# A nanobody interface on an iron-containing alcohol dehydrogenase

A tyrosine on one helix of this bacterial iron-containing alcohol dehydrogenase offered the starting nanobody both an aromatic ring to lean on and a partner for hydrogen bonds. The nanobody's CDR3 loop gathered around it, while CDR2 and part of the framework covered neighbouring helices. All structures and binding outcomes described here came from computation, and none was measured.

Target sequence: MLPAAVIYDAELTLSLPVGLSVASGLNGLAHCVDGMWAPRADPINQALGAEGIRALARGLPLIAGDPSGIEGRELALYGAYLSAVAFASAGSGLHHKICHVLGGTYELPHAETHATVLPYVLAFNAPAAPEAAGRIAHALGSDSGTAEAAVAALDELRVRLHAPTALRDYGLTEADLPGAVERVLAVVPPSNPRPVTGNNLTALLRAALTGAAPATQLEEI

Starting nanobody: QVQLVETGGGSVQAGDSLTLSCAASERGSGVLVVGWYRQVPGKEREPVAALSWSGRQANYADSVEGRFTISRDNAKNTMYLRMSSLKPEDTAVYYCAAIKLGRPGRLEYYWGQGTQVTVSS

The predicted pose of the binder on its target:
Amino acid sequence: MLPAAVIYDAELTLSLPVGLSVASGLNGLAHCVDGMWAPRADPINQALGAEGIRALARGLPLIAGDPSGIEGRELALYGAYLSAVAFASAGSGLHHKICHVLGGTYELPHAETHATVLPYVLAFNAPAAPEAAGRIAHALGSDSGTAEAAVAALDELRVRLHAPTALRDYGLTEADLPGAVERVLAVVPPSNPRPVTGNNLTALLRAALTGAAPATQLEEI
Amino acid sequence: QVQLVETGGGSVQAGDSLTLSCAASERGSGVLVVGWYRQVPGKEREPVAALSWSGRQANYADSVEGRFTISRDNAKNTMYLRMSSLKPEDTAVYYCAAIKLGRPGRLEYYWGQGTQVTVSS
């Protein structure tokens, strides 16, 4: 159910480059996913976030495949709107805290950082949050609700969209990791479903730095 | 405009079950989420259970997970909250809610009048 004003706003986005539209949409998707384990996560904002994931997962490939089409743009705007509502309600989880440190201290670009980090945080948390994993996997269009299904579905979407793969492409280095780990550990929300340690956070950030397969984080649960 | 009516509240003993019903006057164009909230006097309403409009996934507060089940009967425009293994801490006024996309940047909440659930030890 989209009001006429939303339809008009989608037409205004037709002039946006596909790459910018995709990056912005993946940032919104990351907020929906991170909201599943944020400090104020609740059944209402989780349901809204799942609807946001569904809309973005459908809309972004449509934009990429038909940049002049309106349907993808409408779905992406709807999903972005839901992502903002869910984020305002649930607050910041581990994903957002990592991206805030990387953007603030190491000046990494905002949308690309979110797009690159998201699969690693998902793989890190999903085994310890099976209900959130199921919500995410099903919203991404998987028939299965496992942690593995969520990680695979996100990877398939990101490949289709040519999403950023490694933080080293944006200037982060191995030498930056100890400082980044220290800063993130200081702000990890107590709500995070998997305990965060210096060692497992280092492994997470190193995988994101190099573009290693996100599935390796599932095995460390 | 969607109107919601709760029924099924009452007084029970700890360990008992109750099922709450929420009848909607219409399906509700633009409804994103339906759910149940509860309110203890002097505190804000807290979400208890939610079901997205697609109906594929139920979501629960940690305090009720495994004990409460939300469901929906689309033919009757009725949503249910089956509450089992009730505890004194579940004592509250329970409200059903429909949440719609409103003006840009806003959600619109439609509430029932509430039904009291009292659980004695």
């Amino acid at each position: 159910m989209l009001p006429a004003a939303v339809i008009y706003d989608a037409e205004l986005t037709l002039s946006l480059p596909v790459g910018l539209s995709v990056a912005s949409g993946l940032n919104g998707l990351a907020h929906c996913v991170d909201g599943m384990w944020a400090p104020r996560a609740d059944p209402i904002n989780q349901a809204l976030g799942a609807e946001g994931i569904r809309a973005l997962a459908r809309g972004l490939p449509l934009i990429a495949g038909d940049p002049s089409g309106i349907e993808g743009r409408e779905l992406a705007l709807y999903g972005a709107y839901l992502s903002a509502v869910a984020f305002a309600s649930a607050g910041s989880g581990l994903h957002h805290k990592i991206c805030h440190v990387l953007g603030g201290t190491y000046e990494l670009p905002h949308a690309e950082t979110h797009a690159t980090v998201l699969p690693y945080v998902l793989a890190f948390n999903a085994p310890a949050a099976p209900e959130a994993a199921g919500r995410i996997a099903h919203a991404l269009g998987s028939d299965s609700g496992t942690a593995e299904a969520a990680v695979a579905a996100l990877d398939e979407l990101r490949v289709r969209l040519h999403a950023p793969t490694a933080l080293r492409d944006y200037g982060l280095t191995e030498a930056d990791l100890p400082g980044a780990v220290e800063r993130v550990l200081a702000v990890v929300p107590p709500s995070n479903p998997r305990p965060v340690t210096g060692n497992n956070l280092t492994a997470l950030l190193r995988a994101a730095l190099t573009g290693a397969a996100p599935a390796t984080q599932l095995e460390e649960i | 405009q969607v109107q919601l009516v709760e029924t099924g509240g009452g007084s029970v003993q700890a360990g008992d079950s109750l099922t709450l019903s929420c009848a909607a006057s219409e399906r509700g164009s633009g409804v994103l989420v339906v759910g149940w909230y509860r309110q203890v006097p002097g505190k804000e309403r807290e979400p208890v259970a939610a079901l997205s409009w697609s109906g594929r996934q139920a979501n629960y507060a940690d305090s009720v997970e495994g004990r409460f089940t939300i469901s929906r009967d689309n033919a009757k425009n009725t949503m249910y909250l089956r509450m089992s293994s009730l505890k004194p801490e579940d004592t509250a006024v329970y409200y059903c809610a429909a949440i719609k996309l409103g003006r840009p940047g806003r959600l619109e909440y439609y509430w029932g009048q509430g039904t009291q659930v009292t659980v004695s030890s």

Residues were numbered sequentially along each chain, without an antibody numbering scheme. Each variant was built on, and compared with, the best design so far, called the template.

## The CDR1 and CDR3 margins

The first variant carried tyrosine in place of Ser29, which had grazed the target's Met1, and valine in place of Leu107, which had rested on the target's Leu48 and Val85. Predicted binding was weaker. Tyr29 found no steady partner and Val107 reached only Val85, so the shorter side chain may have left a hydrophobic patch less well covered.

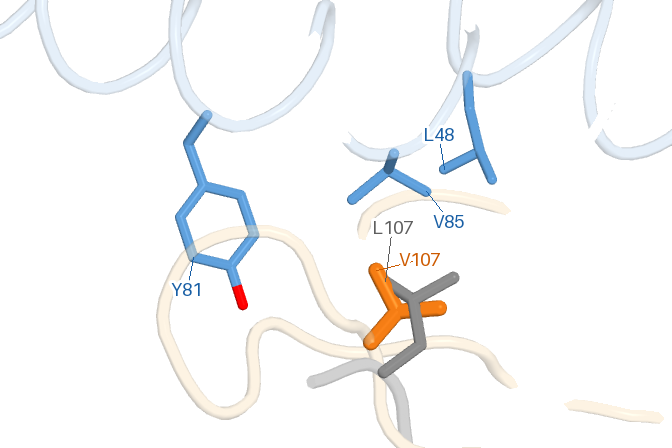
Valine in place of Leu107 near Leu48, Tyr81 and Val85, with the old side chain gray, the new one orange and target residues blue. Here and below, any dashes link polar atoms that lie close in one sampled model; the text counts only contacts that most of the models share.

## CDR2 and its neighbouring contacts

The binder's Asn59 lay against the target's Pro43 and hydrogen-bonded to Arg135, while its Leu101 contacted the target's Pro3, Tyr78 and Tyr81. Proline in place of Asn59, with methionine in place of Leu101, was predicted to destabilize the complex. Pro59 added contacts with Gln46 and Ala47, but Met101 lost Pro3, and the backbones of binder residues 103 and 106 no longer bonded to Tyr81. The contacts did not single out a cause.

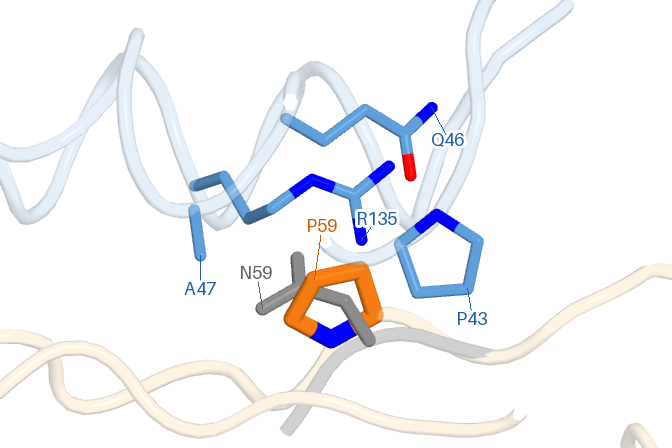
Proline in place of Asn59, with the target's Pro43, Gln46, Ala47 and Arg135.

The next variant combined lysine in place of Asn59 with histidine in place of Gln57, which had touched the target's Arg135 and hydrogen-bonded to His138. The result was a large predicted loss, and no reliable binding arrangement emerged. A positive lysine beside Arg135 could plausibly have been repelled.

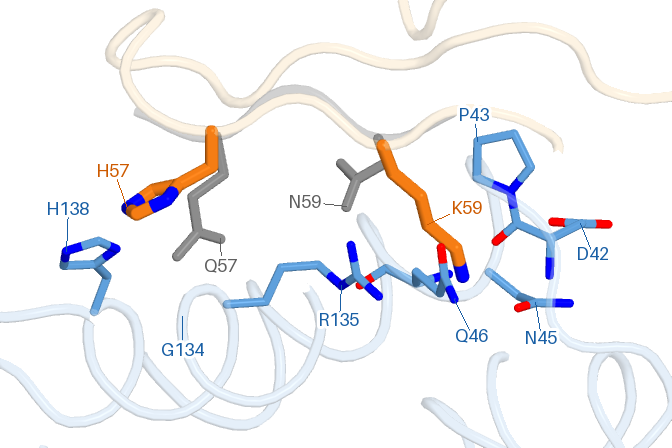
Histidine in place of Gln57 and lysine in place of Asn59, overlaid on the template's pose near the target's Pro43, Arg135 and His138.

Leucine in place of Gln57 was then paired with threonine in place of Ser52, a hydrogen-bond partner of the target's Glu51. This variant ranked lower. Thr52 lay against the target's Ala47, and Leu57 against Arg135 and His138. Giving up both hydrogen bonds with no new polar contact may have been the cost.

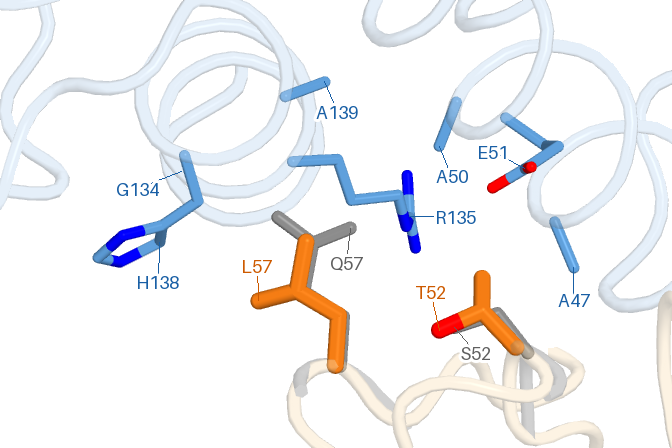
Leucine in place of Gln57 and threonine in place of Ser52, with the target's Ala47, Glu51, Arg135 and His138.

Arginine in place of Gln57 and isoleucine in place of Asn59 again altered both residues facing the target's Arg135. The pair was predicted to be neutral, and the template was retained. Arg57 formed a salt bridge with the target's Glu131, and Ile59 spread over Pro43, Gln46, Ala47 and Arg135. These additions perhaps offset the lost hydrogen bonds to His138, Arg135 and Tyr81.

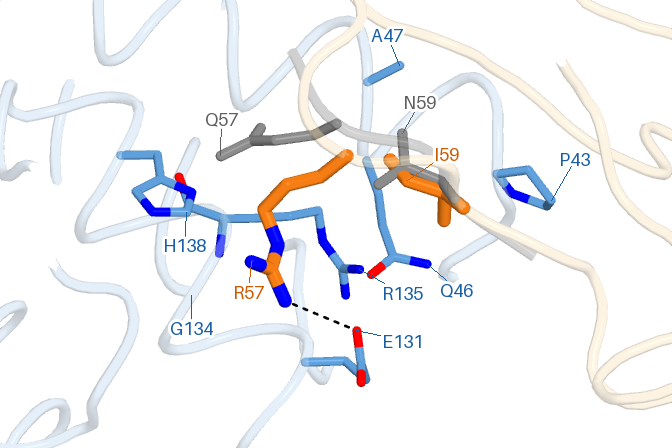
Arginine in place of Gln57 and isoleucine in place of Asn59, with the target's Pro43, Glu131, Arg135 and His138.

## CDR1 and CDR2 along the Ala47 helix

Tyrosine in place of Val33, which had sat on the target's Ala47 and Leu48, was tested with isoleucine in place of the peripheral Ser29. Predicted binding was much weaker, and the model could not place the nanobody with confidence. An aromatic ring was probably too large for the space valine had filled, although the mutations were not separated.

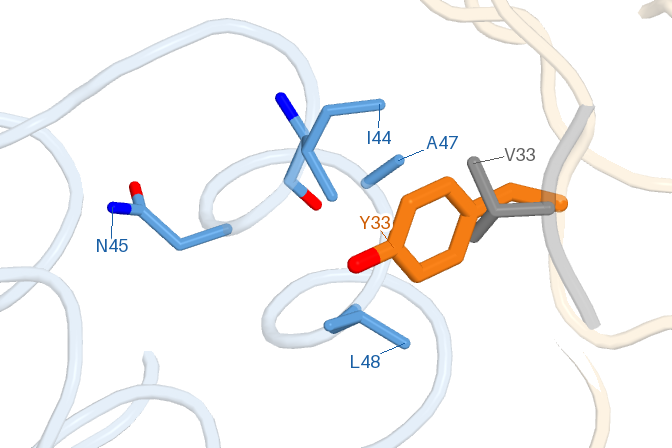
Tyrosine in place of Val33, overlaid on the template's pose near the target's Ile44, Ala47 and Leu48.

Another variant had glutamine in place of Ser29 and glycine in place of Asn59, the neighbour of the target's Pro43 and Arg135. Its rank was essentially unchanged, so the template stayed. Gln29 made no lasting contact, and Gly59 only brushed the surface. The asparagine's hydrogen bond to Arg135 therefore appeared dispensable.

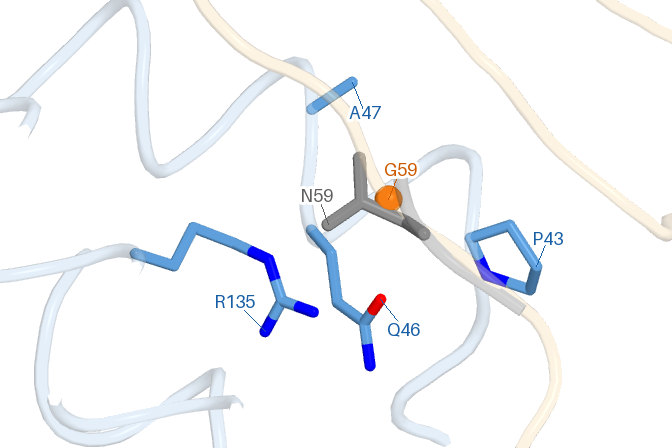
Glycine in place of Asn59, with the target's Pro43, Gln46, Ala47 and Arg135.

Histidine in place of Gln57, the partner of the target's His138, returned with tyrosine in place of Ser54, which had skimmed the target's Glu51 and Arg54. There was no clear predicted gain or loss, and neither mutation was kept. Tyr54 leaned on Arg54, while His57 preserved a hydrogen bond to His138. This tolerance suggested that lysine at 59 had been the greater liability in the earlier histidine variant.

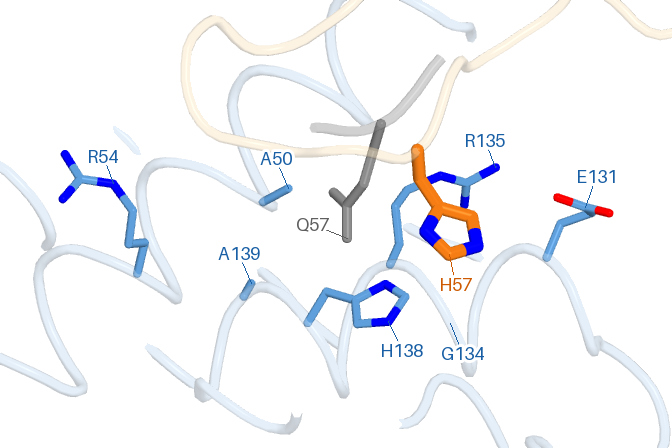
Histidine in place of Gln57, with the target's Gly134, Arg135 and His138.

## CDR3 and the aromatic patch

The binder's Gly105 bonded to the target's Tyr81 through its backbone, and its Leu32 contacted the target's Leu48 and Tyr78. Leucine in place of Gly105, with isoleucine in place of Leu32, was predicted to stabilize the complex, and this variant became the template. Leu105 nestled among the target's Tyr8, Leu77, Tyr78 and Tyr81 and made a backbone hydrogen bond with Val6, while Ile32 touched Leu48 and Leu82. Burying a hydrophobic side chain where glycine had offered none probably outweighed the lost backbone bonds to Tyr81. However, Ile32 or a new salt bridge from the binder's Arg56 to the target's Asp143 could also have contributed.

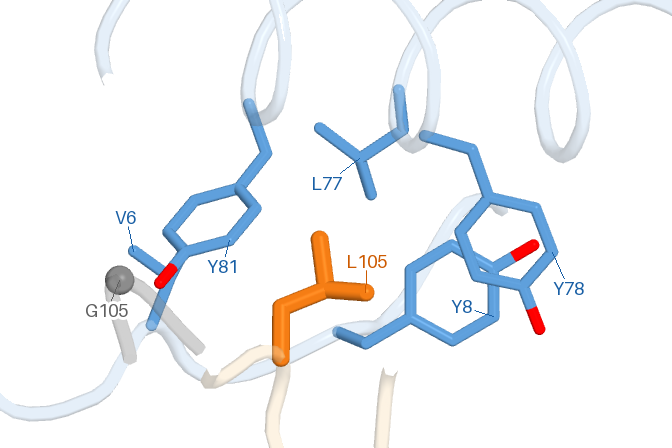
Leucine in place of Gly105 among the target's Val6, Tyr8, Leu77, Tyr78 and Tyr81, with the old binder overlaid on the new pose.

On this template, proline in place of Ile99 was combined with lysine in place of Arg103. The original residues had, respectively, rested on the target's Ile44 and hydrogen-bonded to its Tyr78. The pair was predicted to be strongly deleterious and gave no dependable pose. Proline, which restricts the backbone and lacks an amide hydrogen, may have distorted the base of CDR3.

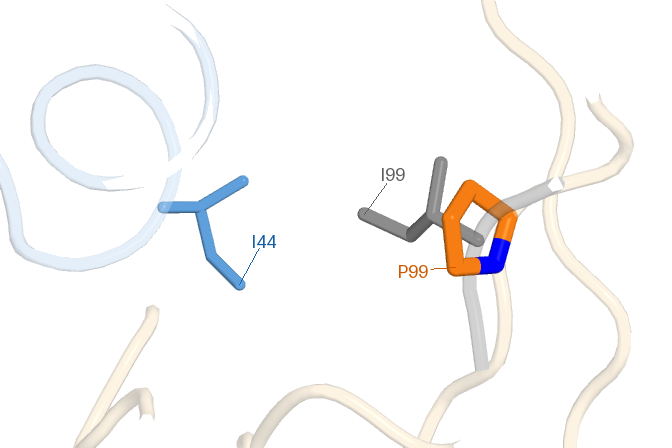
Proline in place of Ile99, overlaid on the template's pose beside the target's Ile44.

The following variant carried isoleucine in place of Ala58, which had scarcely reached the target's Arg135, and isoleucine in place of Leu101, then against the target's Tyr78, Tyr81 and Leu82. It ranked higher, and both mutations entered the template. Ile58 had no steady partner, and Ile101 kept only the tyrosines. Elsewhere, the binder's Asn59 gained a hydrogen bond to the Pro43 backbone, while Ser52 lost its bond to Glu51. The new side chains' contacts did not explain the gain, though β-branched residues might have steadied the loops.

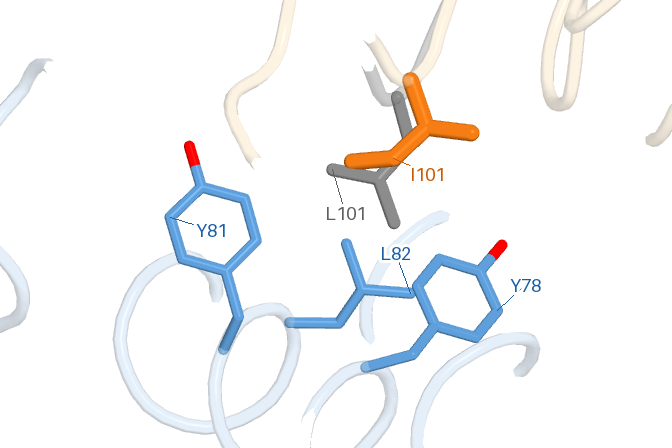
Isoleucine in place of Leu101, with the target's Tyr78, Tyr81 and Leu82.

Threonine in place of Ile32 and leucine in place of Ile99 altered residues that had covered the target's Leu48 and Ile44, respectively. A predicted loss followed. Thr32 touched Glu51 and hydrogen-bonded to Tyr78, Leu99 shifted to Leu48, and the binder's Leu107 left Val85. The new polar contact apparently did not repay the disturbed hydrophobic packing.

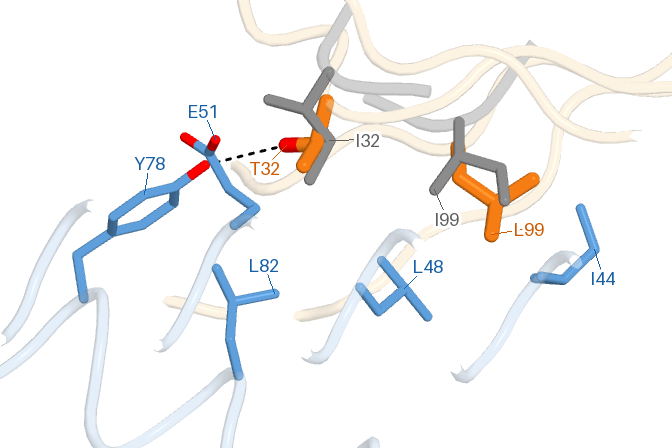
Threonine in place of Ile32 and leucine in place of Ile99, with the target's Ile44, Leu48, Glu51 and Tyr78.

Next came isoleucine in place of Leu105, which had lain among the target's Tyr8, Tyr78 and Tyr81, and aspartate in place of Tyr109, which had only skirted Leu48. The variant ranked far lower, with no trustworthy arrangement. Branching nearer the backbone might have fitted the tyrosines poorly, or Tyr109 might have been supporting the loop.

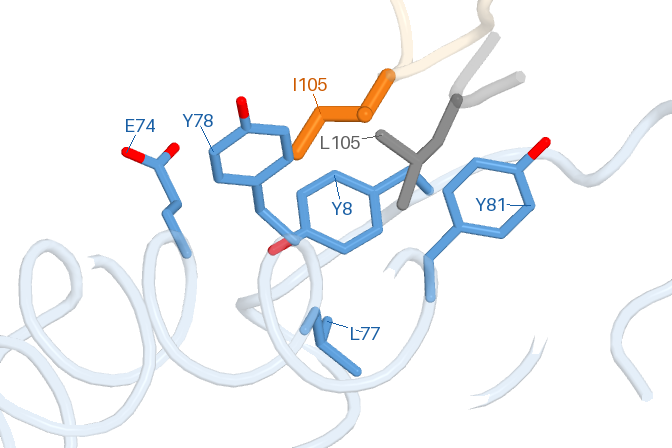
Isoleucine in place of Leu105, overlaid on the template's pose near the target's Tyr8, Tyr78 and Tyr81.

## The surface facing Pro43 and Ile44

The binder's Ala50 sat against the target's Pro43 and Ile44, and its Arg56 against His138. Methionine in place of Ala50, with tyrosine in place of Arg56, was predicted to destabilize the complex severely. The pose was uncertain, but methionine may have crowded a space suited to a methyl group.

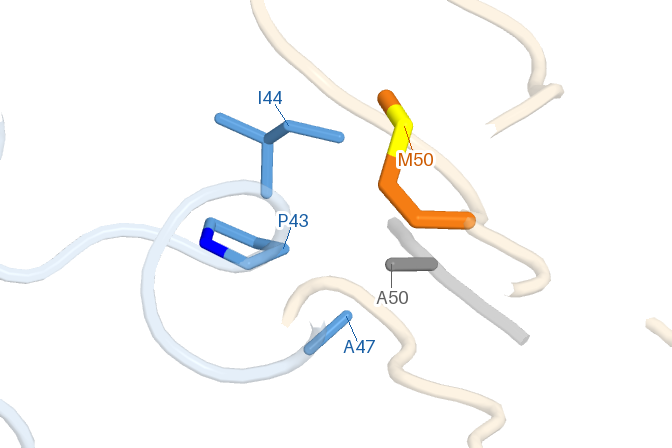
Methionine in place of the binder's Ala50, with the target's Pro43, Ile44 and Ala47.

Tryptophan in place of the same Ala50 was tested with valine in place of Tyr109, at the edge of the target's Leu48. Predicted binding was far weaker, again without a credible pose. Crowding at position 50 would account for both enlargements, although this variant also shared the removal of Tyr109 with an earlier large loss.

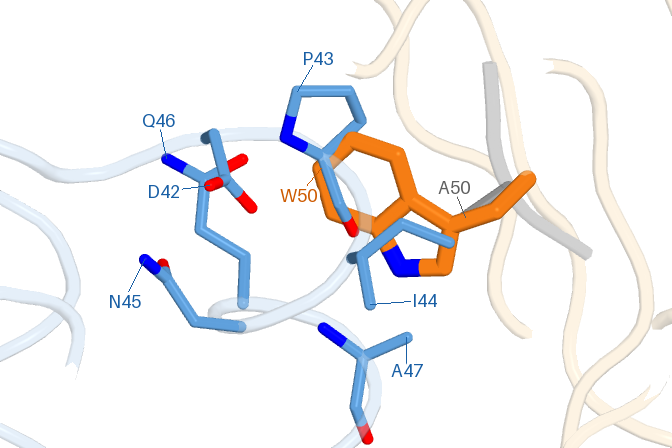
Tryptophan in place of the binder's Ala50, overlaid on the template's pose near the target's Pro43, Ile44 and Ala47.

## What the target favored

The best design differed from the start at Ile32, Ile58, Ile101 and Leu105. Its predicted binding was far stronger, and its interface was modelled with confidence.

Final nanobody: QVQLVETGGGSVQAGDSLTLSCAASERGSGVIVVGWYRQVPGKEREPVAALSWSGRQINYADSVEGRFTISRDNAKNTMYLRMSSLKPEDTAVYYCAAIKIGRPLRLEYYWGQGTQVTVSS

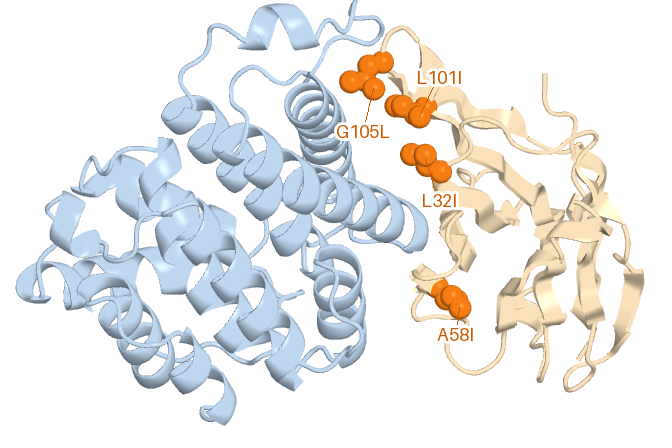
The final complex, with the target pale blue, the binder pale orange and side chains that differ from the start as orange spheres.

The predictions favored aliphatic side chains over the target's hydrophobic surface: Leu105 and Ile101 against Tyr78 and Tyr81, Leu107 across Leu48, Tyr81 and Val85, Ile32 on Leu48, and Ile99 on Ile44. Compact residues appeared to suit binder positions 33 and 50, while the framework's Tyr37, Pro47 and Ala61, never varied, completed the cover of the target's Pro43 and Ile44. Near Arg135 and His138 the requirements were looser, with glutamine, histidine or arginine accepted at binder position 57 and asparagine, isoleucine or glycine at 59.

Because mutations came in pairs, each caution remained an inference. The predictions weighed against bulk at binder positions 33 and 50, lysine at 59, proline at 99, a polar residue at 32, β-branching at 105, a shorter side chain at 107, and removal of Tyr109.